# Mutating a nanobody against a DPANN adenosylmethionine decarboxylase

## The starting design

The starting design was a 114-residue nanobody directed at adenosylmethionine decarboxylase from the DPANN group of archaea. All structures and outcomes described here were computed predictions, not laboratory measurements.

Target, possibly a single domain: MKVKKIHGKGNHLIVDAVDVNSKILDDKRFIKNFLKELPKVVEMHTLTRPKVIRATPKEYDTGGITGFVILSESNISIHTYPQEGKFYLDLFSCMEFNVDKAMSYIKEKFQLKNFKKSLLKRGNY

Starting nanobody: QVQLQESGGGLVQAGGSLRLSCAASGSDSIPEIMGWYRQAPGKQREFVAISLPTHNVYAGSVKGRFTISRDNAKNTVYLQMNSLEPEDTAVYYCNVFHKRKTYWGQGTQVTVSA

Predicted starting complex, target first:
């Protein structure tokens, strides 16, 4: 097989959280630090600094913070909705990463009490 | 460049305690993330605990029983292991993530007898 050994072992970790502290969800610095830390926790190399943007409220969208960071093998995105106490997190990687460590970190960082985790296999054909 | 020296492993009875140490040398700055992993015979290496600047993170299987701490003046990370059970028997590895690179210690054996 000529495929790089990291192919066919991709993981996509999806975390949908509710009842999260609204103040931290509305804190750009907190979200930026989270996007700096999570790559280190999963031992991945960042290609850029995290991009973190505050979205203004709209007719059907209460606004929040959207963040993204590009990794050599992966990307991480997060969308927060402070007024609703929610966030949506995606960590996609073409490579295996320690999912238990990642989830343990995320749960502690946001003090999660109520969330749904999904893990999808990627690239295995 | 970062070199890790582990100590504190050994044989202990179930219910007992051990404290592991891992000294990091060869770095001109304090590692941001230091931690512990373990590998039992026939199993994959698993995460145990990490120490970040602001807080610590534990695997579910050890939370409440193990405590990670560090002494930044000595570039040393510790793992206090209480209420040990035979299932904790493994080689324990120190791990450091520093300047985008991961370093591993040689491992120290912990054996918990019934």
């Amino acid at each position: 097989m000529k495929v790089k050994k990291i192919h066919g072992k991709g993981n996509h970790l999806i975390v949908d959280a509710v009842d999260v502290n609204s103040k931290i969800l509305d804190d750009k610095r907190f979200i930026k630090n989270f996007l700096k830390e999570l790559p280190k926790v999963v031992e991945m190399h960042t290609l850029t600094r995290p991009k973190v943007i505050r979205a203004t409220p709209k007719e059907y969208d209460t606004g929040g913070i959207t963040g993204f960071v590009i990794l050599s093998e992966s990307n991480i995105s997060i969308h927060t909705y402070p007024q609703e106490g929610k966030f949506y997190l995606d960590l996609f990687s073409c490579m295996e990463f320690n999912v238990d460590k990642a989830m343990s970190y995320i749960k502690e960082k946001f003090q999660l009490k109520n969330f749904k985790k999904s893990l999808l296999k990627r690239g295995n054909y | 460049q970062v070199q890790l020296q582990e100590s504190g492993g050994g044989l202990v009875q179930a219910g007992g305690s051990l404290r592991l140490s891992c000294a990091a040398s060869g770095s001109d700055s304090i590692p941001e993330i230091m931690g512990w992993y373990r590998q039992a015979p026939g199993k994959q290496r698993e995460f145990v605990a990490i120490s970040l600047p602001t807080h610590n993170v534990y695997a579910g299987s050890v939370k409440g029983r193990f405590t990670i701490s560090r002494d930044n003046a000595k570039n040393t990370v510790y793992l206090q292991m209480n209420s040990l059970e035979p299932e904790d028997t493994a080689v324990y590895y120190c791990n450091v993530f520093h300047k985008r690179k991961t370093y591993w210690g040689q491992g120290t054996q912990v054996t918990v007898s019934a």

Numbering runs sequentially along each chain, without an antibody scheme. The nanobody lay across a helical surface and an adjoining loop. In CDR1, Glu32 formed a salt bridge with target Lys40, and Ile33 touched target Lys40 and Val41. CDR2 and the framework covered the target helix running from Lys101 to Glu108, while CDR3 reached the loop bearing target Glu43, His45 and Thr46. Each round mutated the best design so far, called the parent.

## Round 1: A59E/R100T

Binder Ala59 in CDR2 grazed target Ser104, while Arg100 in CDR3 lay against target His45 and hydrogen-bonded to it and to the Thr46 backbone. The double mutant came out behind in the prediction and was dropped. Glu59 found no stable partner, and Thr100 only brushed His45. Losing arginine's reach was a plausible cause, although neither mutation was tested alone.

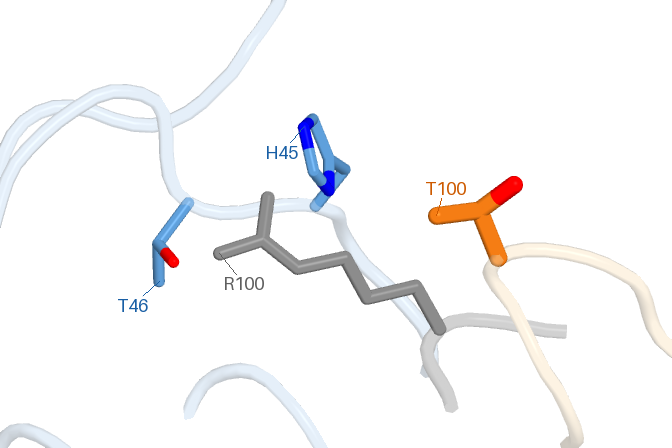
R100T near target His45 and Thr46, with the old side chain gray, the new one orange and target residues blue. Only one of the repeated predictions is pictured each time, with dashes for its possible hydrogen bonds; the text goes by what most predictions agree on, which may be fewer bonds.

## Round 2: F97Y

Phe97 in the binder's CDR3 rested against target Lys40 and Glu43. Adding a hydroxyl left the prediction essentially unchanged, and the parent stayed. Tyrosine kept the same neighbours and gained no hydrogen bond to the target.

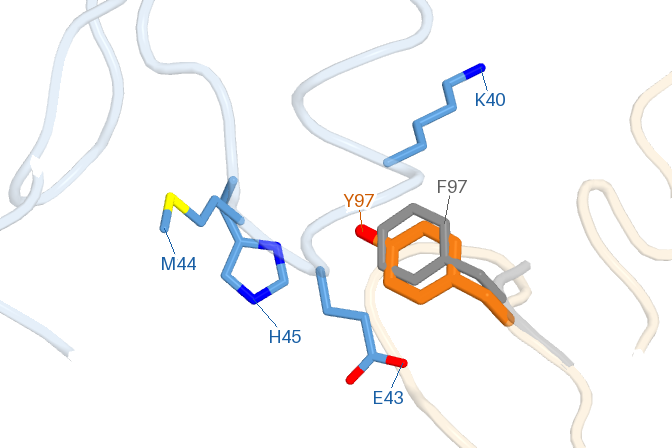
F97Y beside target Lys40, Glu43, Met44 and His45.

## Round 3: I50F

Binder Ile50 in CDR2 contacted target Val41 and Lys101. The phenylalanine variant was predicted to bind better and became the parent. It retained both partners, and framework Phe47 gained contact with target Asp100. The broader ring probably covered the valine and the hydrocarbon stem of the lysine more fully.

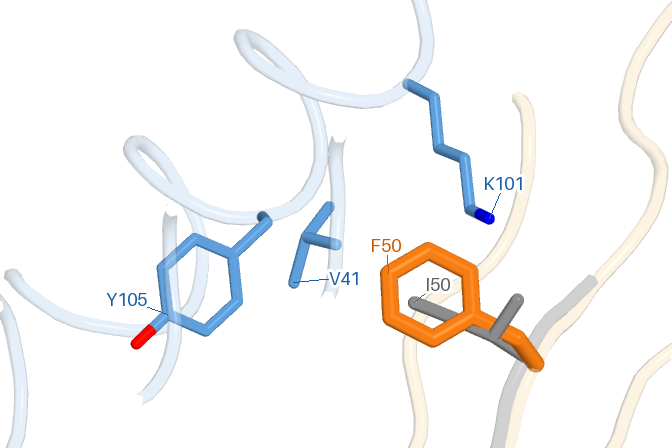
I50F with target Val41, Lys101 and Tyr105.

## Round 4: N56R/T102H

Binder Asn56 in CDR2 skimmed target Glu108, and Thr102 in CDR3 hydrogen-bonded to target Glu43. The predicted effect was negative, so both mutations were discarded. Arg56 came only into marginal contact with Glu108, and His102 touched Glu43 without the hydrogen bond. Framework Lys63 also lost its salt bridge to Glu108. Either mutation could have been responsible.

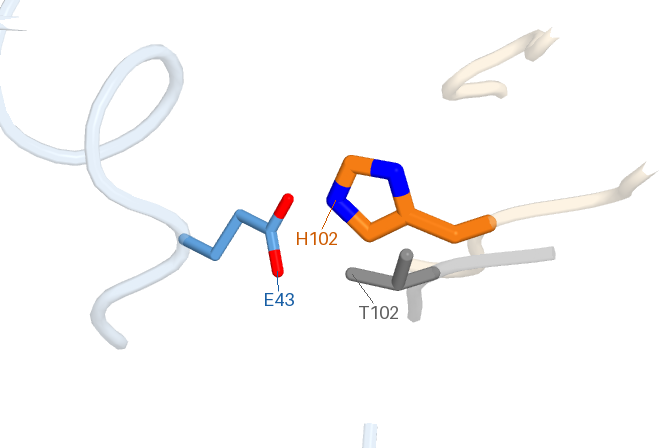
T102H next to target Glu43.

## Round 5: L52A

Leu52 in the binder's CDR2 leaned on target Tyr105. Trimming it to alanine made little predicted difference and was not adopted. Ala52 merely grazed target Glu37, and some contacts elsewhere lapsed, but binder Phe50 now met Tyr105, which may have compensated.

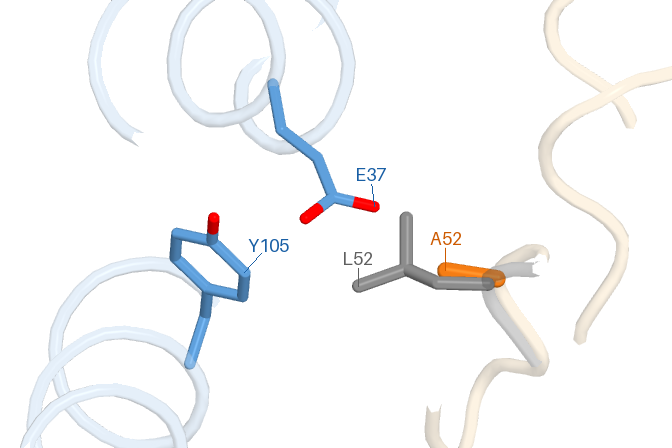
L52A with target Glu37 and Tyr105.

## Round 6: F50K

Lysine replaced the binder ring lying on target Val41 and Lys101. This variant fell far behind in the prediction and was rejected. It could not be placed on the target with confidence. A positive charge was presumably ill suited to a hydrophobic site bordered by another lysine.

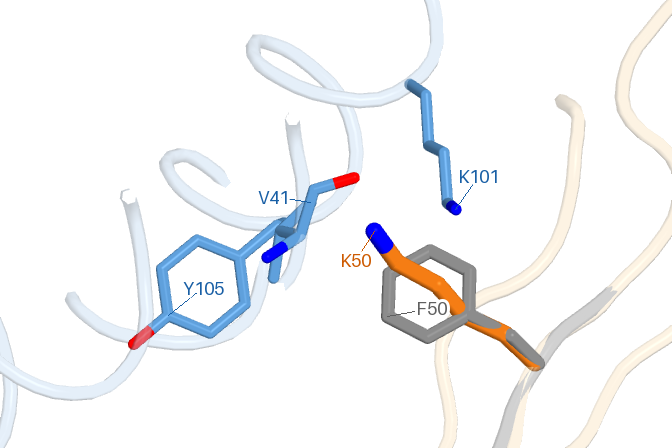
F50K laid onto the parent's pose, with target Val41, Lys101 and Tyr105.

## Round 7: F97L

Binder Phe97, still against target Lys40 and Glu43, was changed to leucine. Predicted binding was about level, and the parent was retained. Leu97 kept only the Lys40 contact, suggesting that an aromatic ring was not essential here.

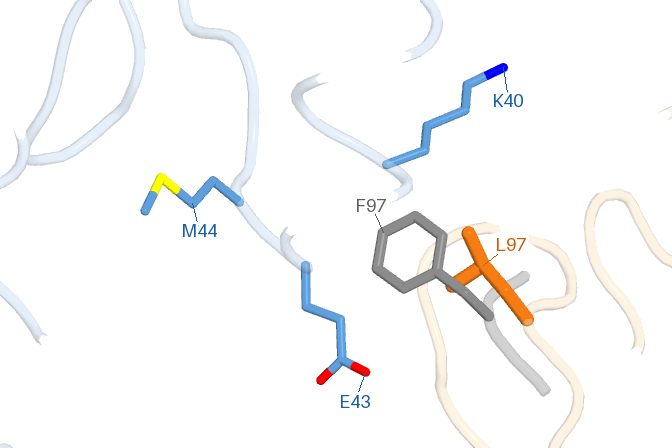
F97L beside target Lys40, Glu43 and Met44.

## Round 8: R100Y

In the parent, binder Arg100 lay along target His45, bonded to it through its own backbone, and also bonded to the target Thr46 backbone. With tyrosine there, the design was predicted to bind far worse and was abandoned. No reliable binding geometry emerged. Together with round 1, this suggested that the loop suited a long, flexible hydrogen-bond donor, which neither threonine nor tyrosine provided.

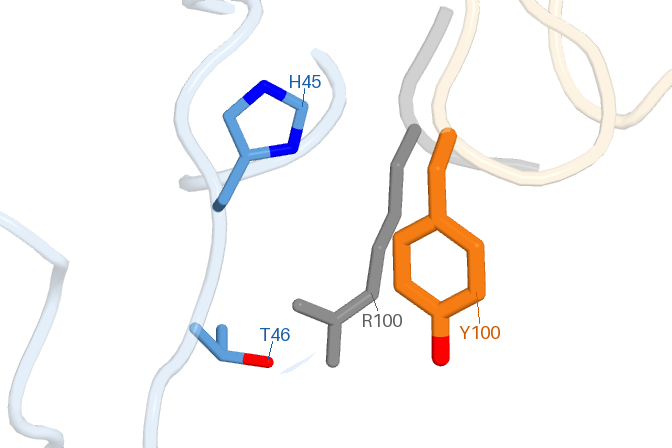
R100Y superposed on the parent's pose, near target His45 and Thr46.

## Round 9: Y58A/F97Y

Binder Tyr58 in CDR2 had only glancing contact with target Ser104, while Phe97 met target Lys40 and Glu43. The pair came out ahead in the prediction, and both mutations were carried forward. Each new residue kept its predecessor's partners, so the contacts did not explain the gain. The neutral result of F97Y in round 2 hinted at a role for Y58A, but that round had a different parent and Y58A was never tested alone.

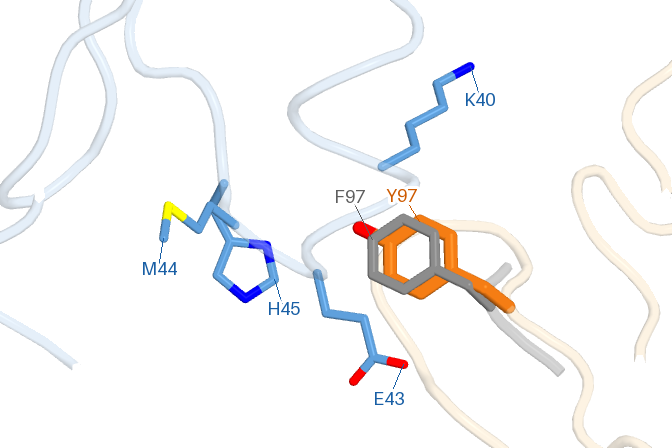
F97Y with target Lys40, Glu43, Met44 and His45.

## Round 10: I33L

Binder Ile33, touching target Lys40 and Val41, was exchanged for its isomer. The predicted effect was negligible, and isoleucine remained. Leu33 held only Val41, while binder Glu32 settled against Lys40, perhaps making up the difference.

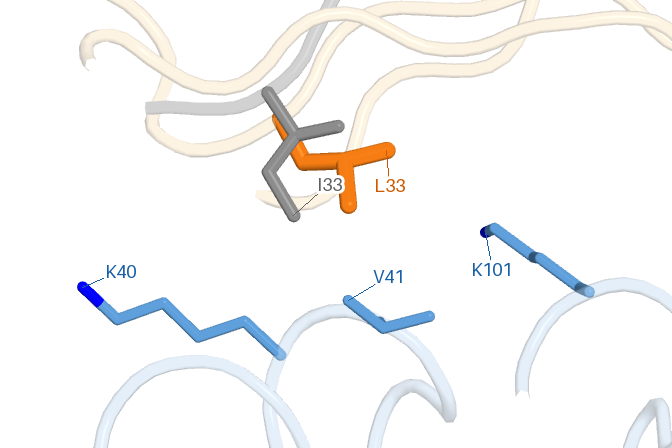
I33L among target Lys40, Val41 and Lys101.

## Round 11: H55W

His55 in the binder's CDR2 made only faint contact with target Glu108 and Lys109. Tryptophan was predicted to bind worse and was set aside. It packed against target Tyr105, Glu108 and Lys109, but binder Ile33 lost target Val41. The bulky ring may have made its contacts at the expense of the fit elsewhere.

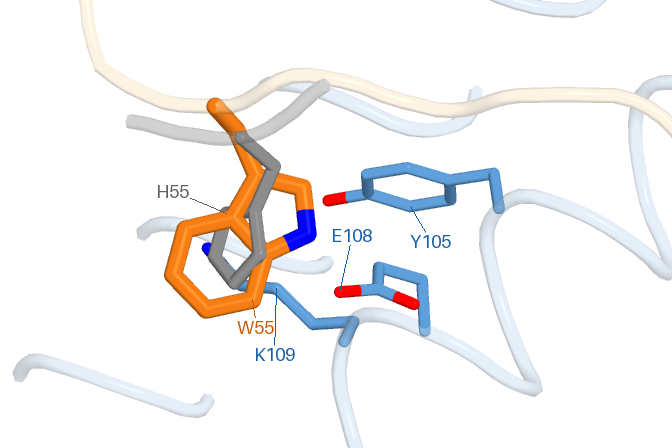
H55W facing target Tyr105, Glu108 and Lys109.

## Round 12: I33W/T102R

Both binder positions received larger side chains: Ile33, which lay on target Lys40 and Val41, and Thr102, which hydrogen-bonded to target Glu43. The predicted effect was strongly negative, and the parent stood. The variant had no dependable pose. Crowding at either site was conceivable, but the two effects could not be separated.

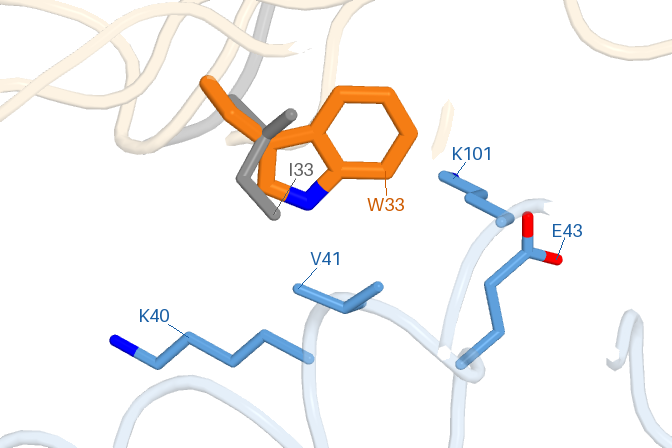
I33W with target Lys40, Val41, Glu43 and Lys101.

## Round 13: H55M

Binder His55, at the fringe of target Glu108 and Lys109, was next changed to methionine. The mutant came out ahead in the prediction and took over as parent. Met55 packed against target Tyr105, Glu108 and Lys109, as tryptophan had, but cost no contacts elsewhere. Its slender, flexible chain could probably adapt to the tyrosine ring and the stems of the charged residues.

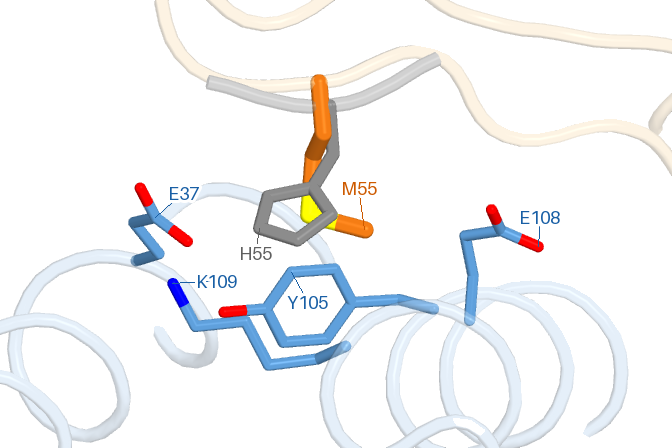
H55M with target Glu37, Tyr105, Glu108 and Lys109.

## Round 14: M55F

Phenylalanine replaced binder Met55 against target Tyr105, Glu108 and Lys109. The predicted effect was negative, so methionine stayed. Phe55 reached the same residues, but neighbouring binder Thr54 lost a hydrogen bond to target Glu37. As with tryptophan, a rigid ring seemed to disturb other contacts.

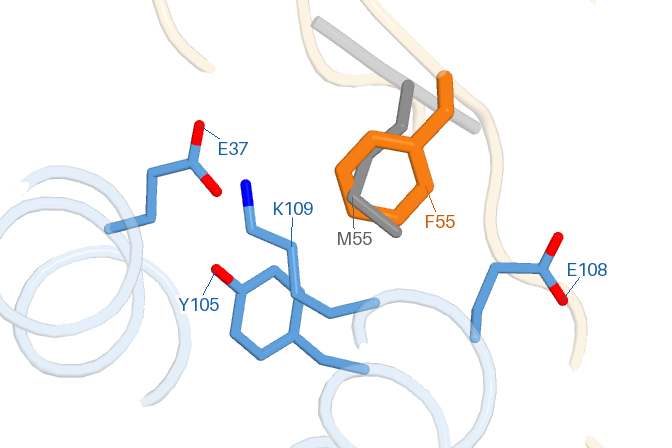
M55F with target Glu37, Tyr105, Glu108 and Lys109.

## Round 15: E32L/Y97F

Binder Glu32 formed a salt bridge with target Lys40, and Tyr97 rested on target Lys40 and Glu43. The combination was predicted to bind worse and was not kept. Leu32 touched Lys40 without pairing with its charge, while Phe97 preserved tyrosine's contacts. Since those two rings had been equivalent in round 2, the lost salt bridge was the likelier, though unproven, cause.

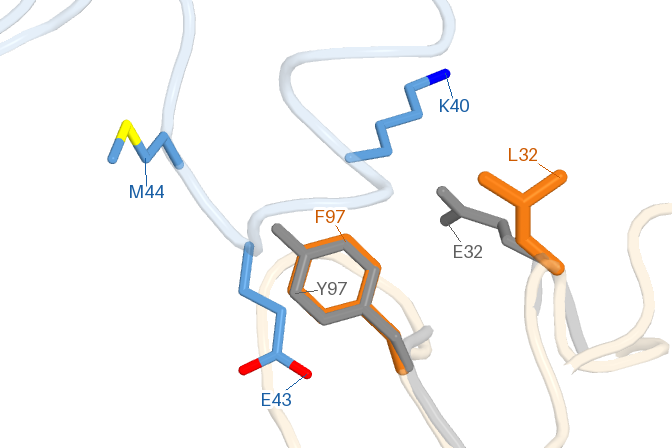
Y97F and E32L around target Lys40, Glu43 and Met44.

## Round 16: D28S

Asp28 in the binder's CDR1 had no persistent contact with the target. With serine, the prediction scarcely moved, and the parent was kept. Ser28 likewise stayed clear of the interface.

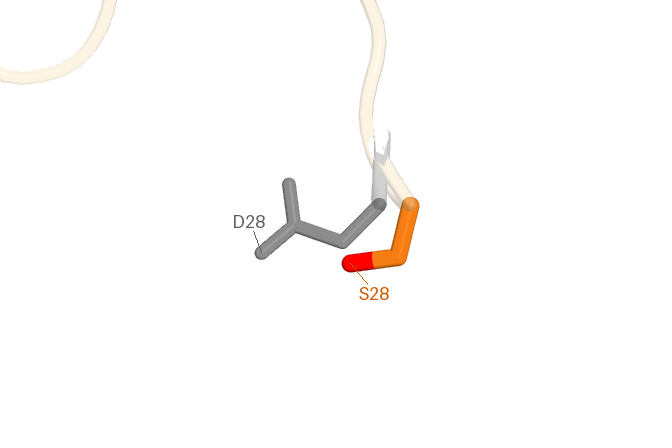
D28S, with no target residue near enough to be drawn.

## The final design

The best design was that of round 13, carrying I50F/H55M/Y58A/F97Y. It was predicted to bind far better than the starting nanobody, with a confidently modelled interface.

Final nanobody: QVQLQESGGGLVQAGGSLRLSCAASGSDSIPEIMGWYRQAPGKQREFVAFSLPTMNVAAGSVKGRFTISRDNAKNTVYLQMNSLEPEDTAVYYCNVYHKRKTYWGQGTQVTVSA

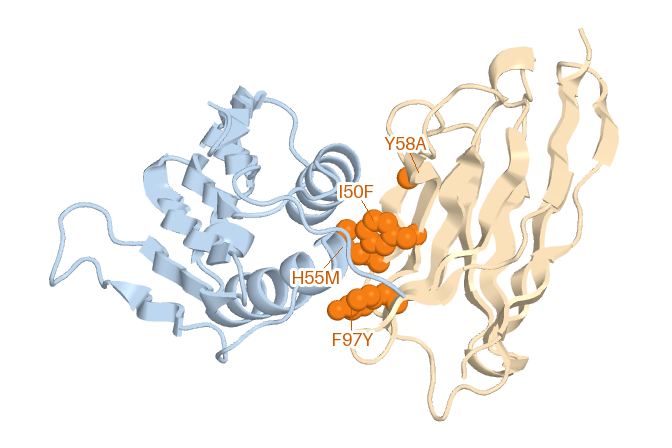
The final complex, with the target pale blue, the binder pale orange and side chains that differ from the start as orange spheres.

## What the target wants from a binder

The predictions favored hydrophobic cover on the helices: phenylalanine at binder position 50, over target Val41, Lys101 and Tyr105, and flexible methionine at 55, against target Tyr105, Glu108 and Lys109. Binder Phe47 and Val57 extended this cover but were never varied.

Around it, the favored design kept polar anchors, most clearly Arg100 at target His45. Glu32 paired with target Lys40 and Thr102 with target Glu43, though the case for these rested on double mutants. Untested binder residues Tyr37, Thr54 and Lys63 bonded to target Lys101, Glu37 and Glu108, respectively. Binder position 97 accepted phenylalanine, tyrosine or leucine, 33 accepted leucine, and both 52 and 58 tolerated alanine.

The predictions argued against lysine at 50, large rigid rings at 55, tyrosine in place of Arg100, and enlarging 33 and 102 together. Added contacts were favored when they left the rest of the interface intact.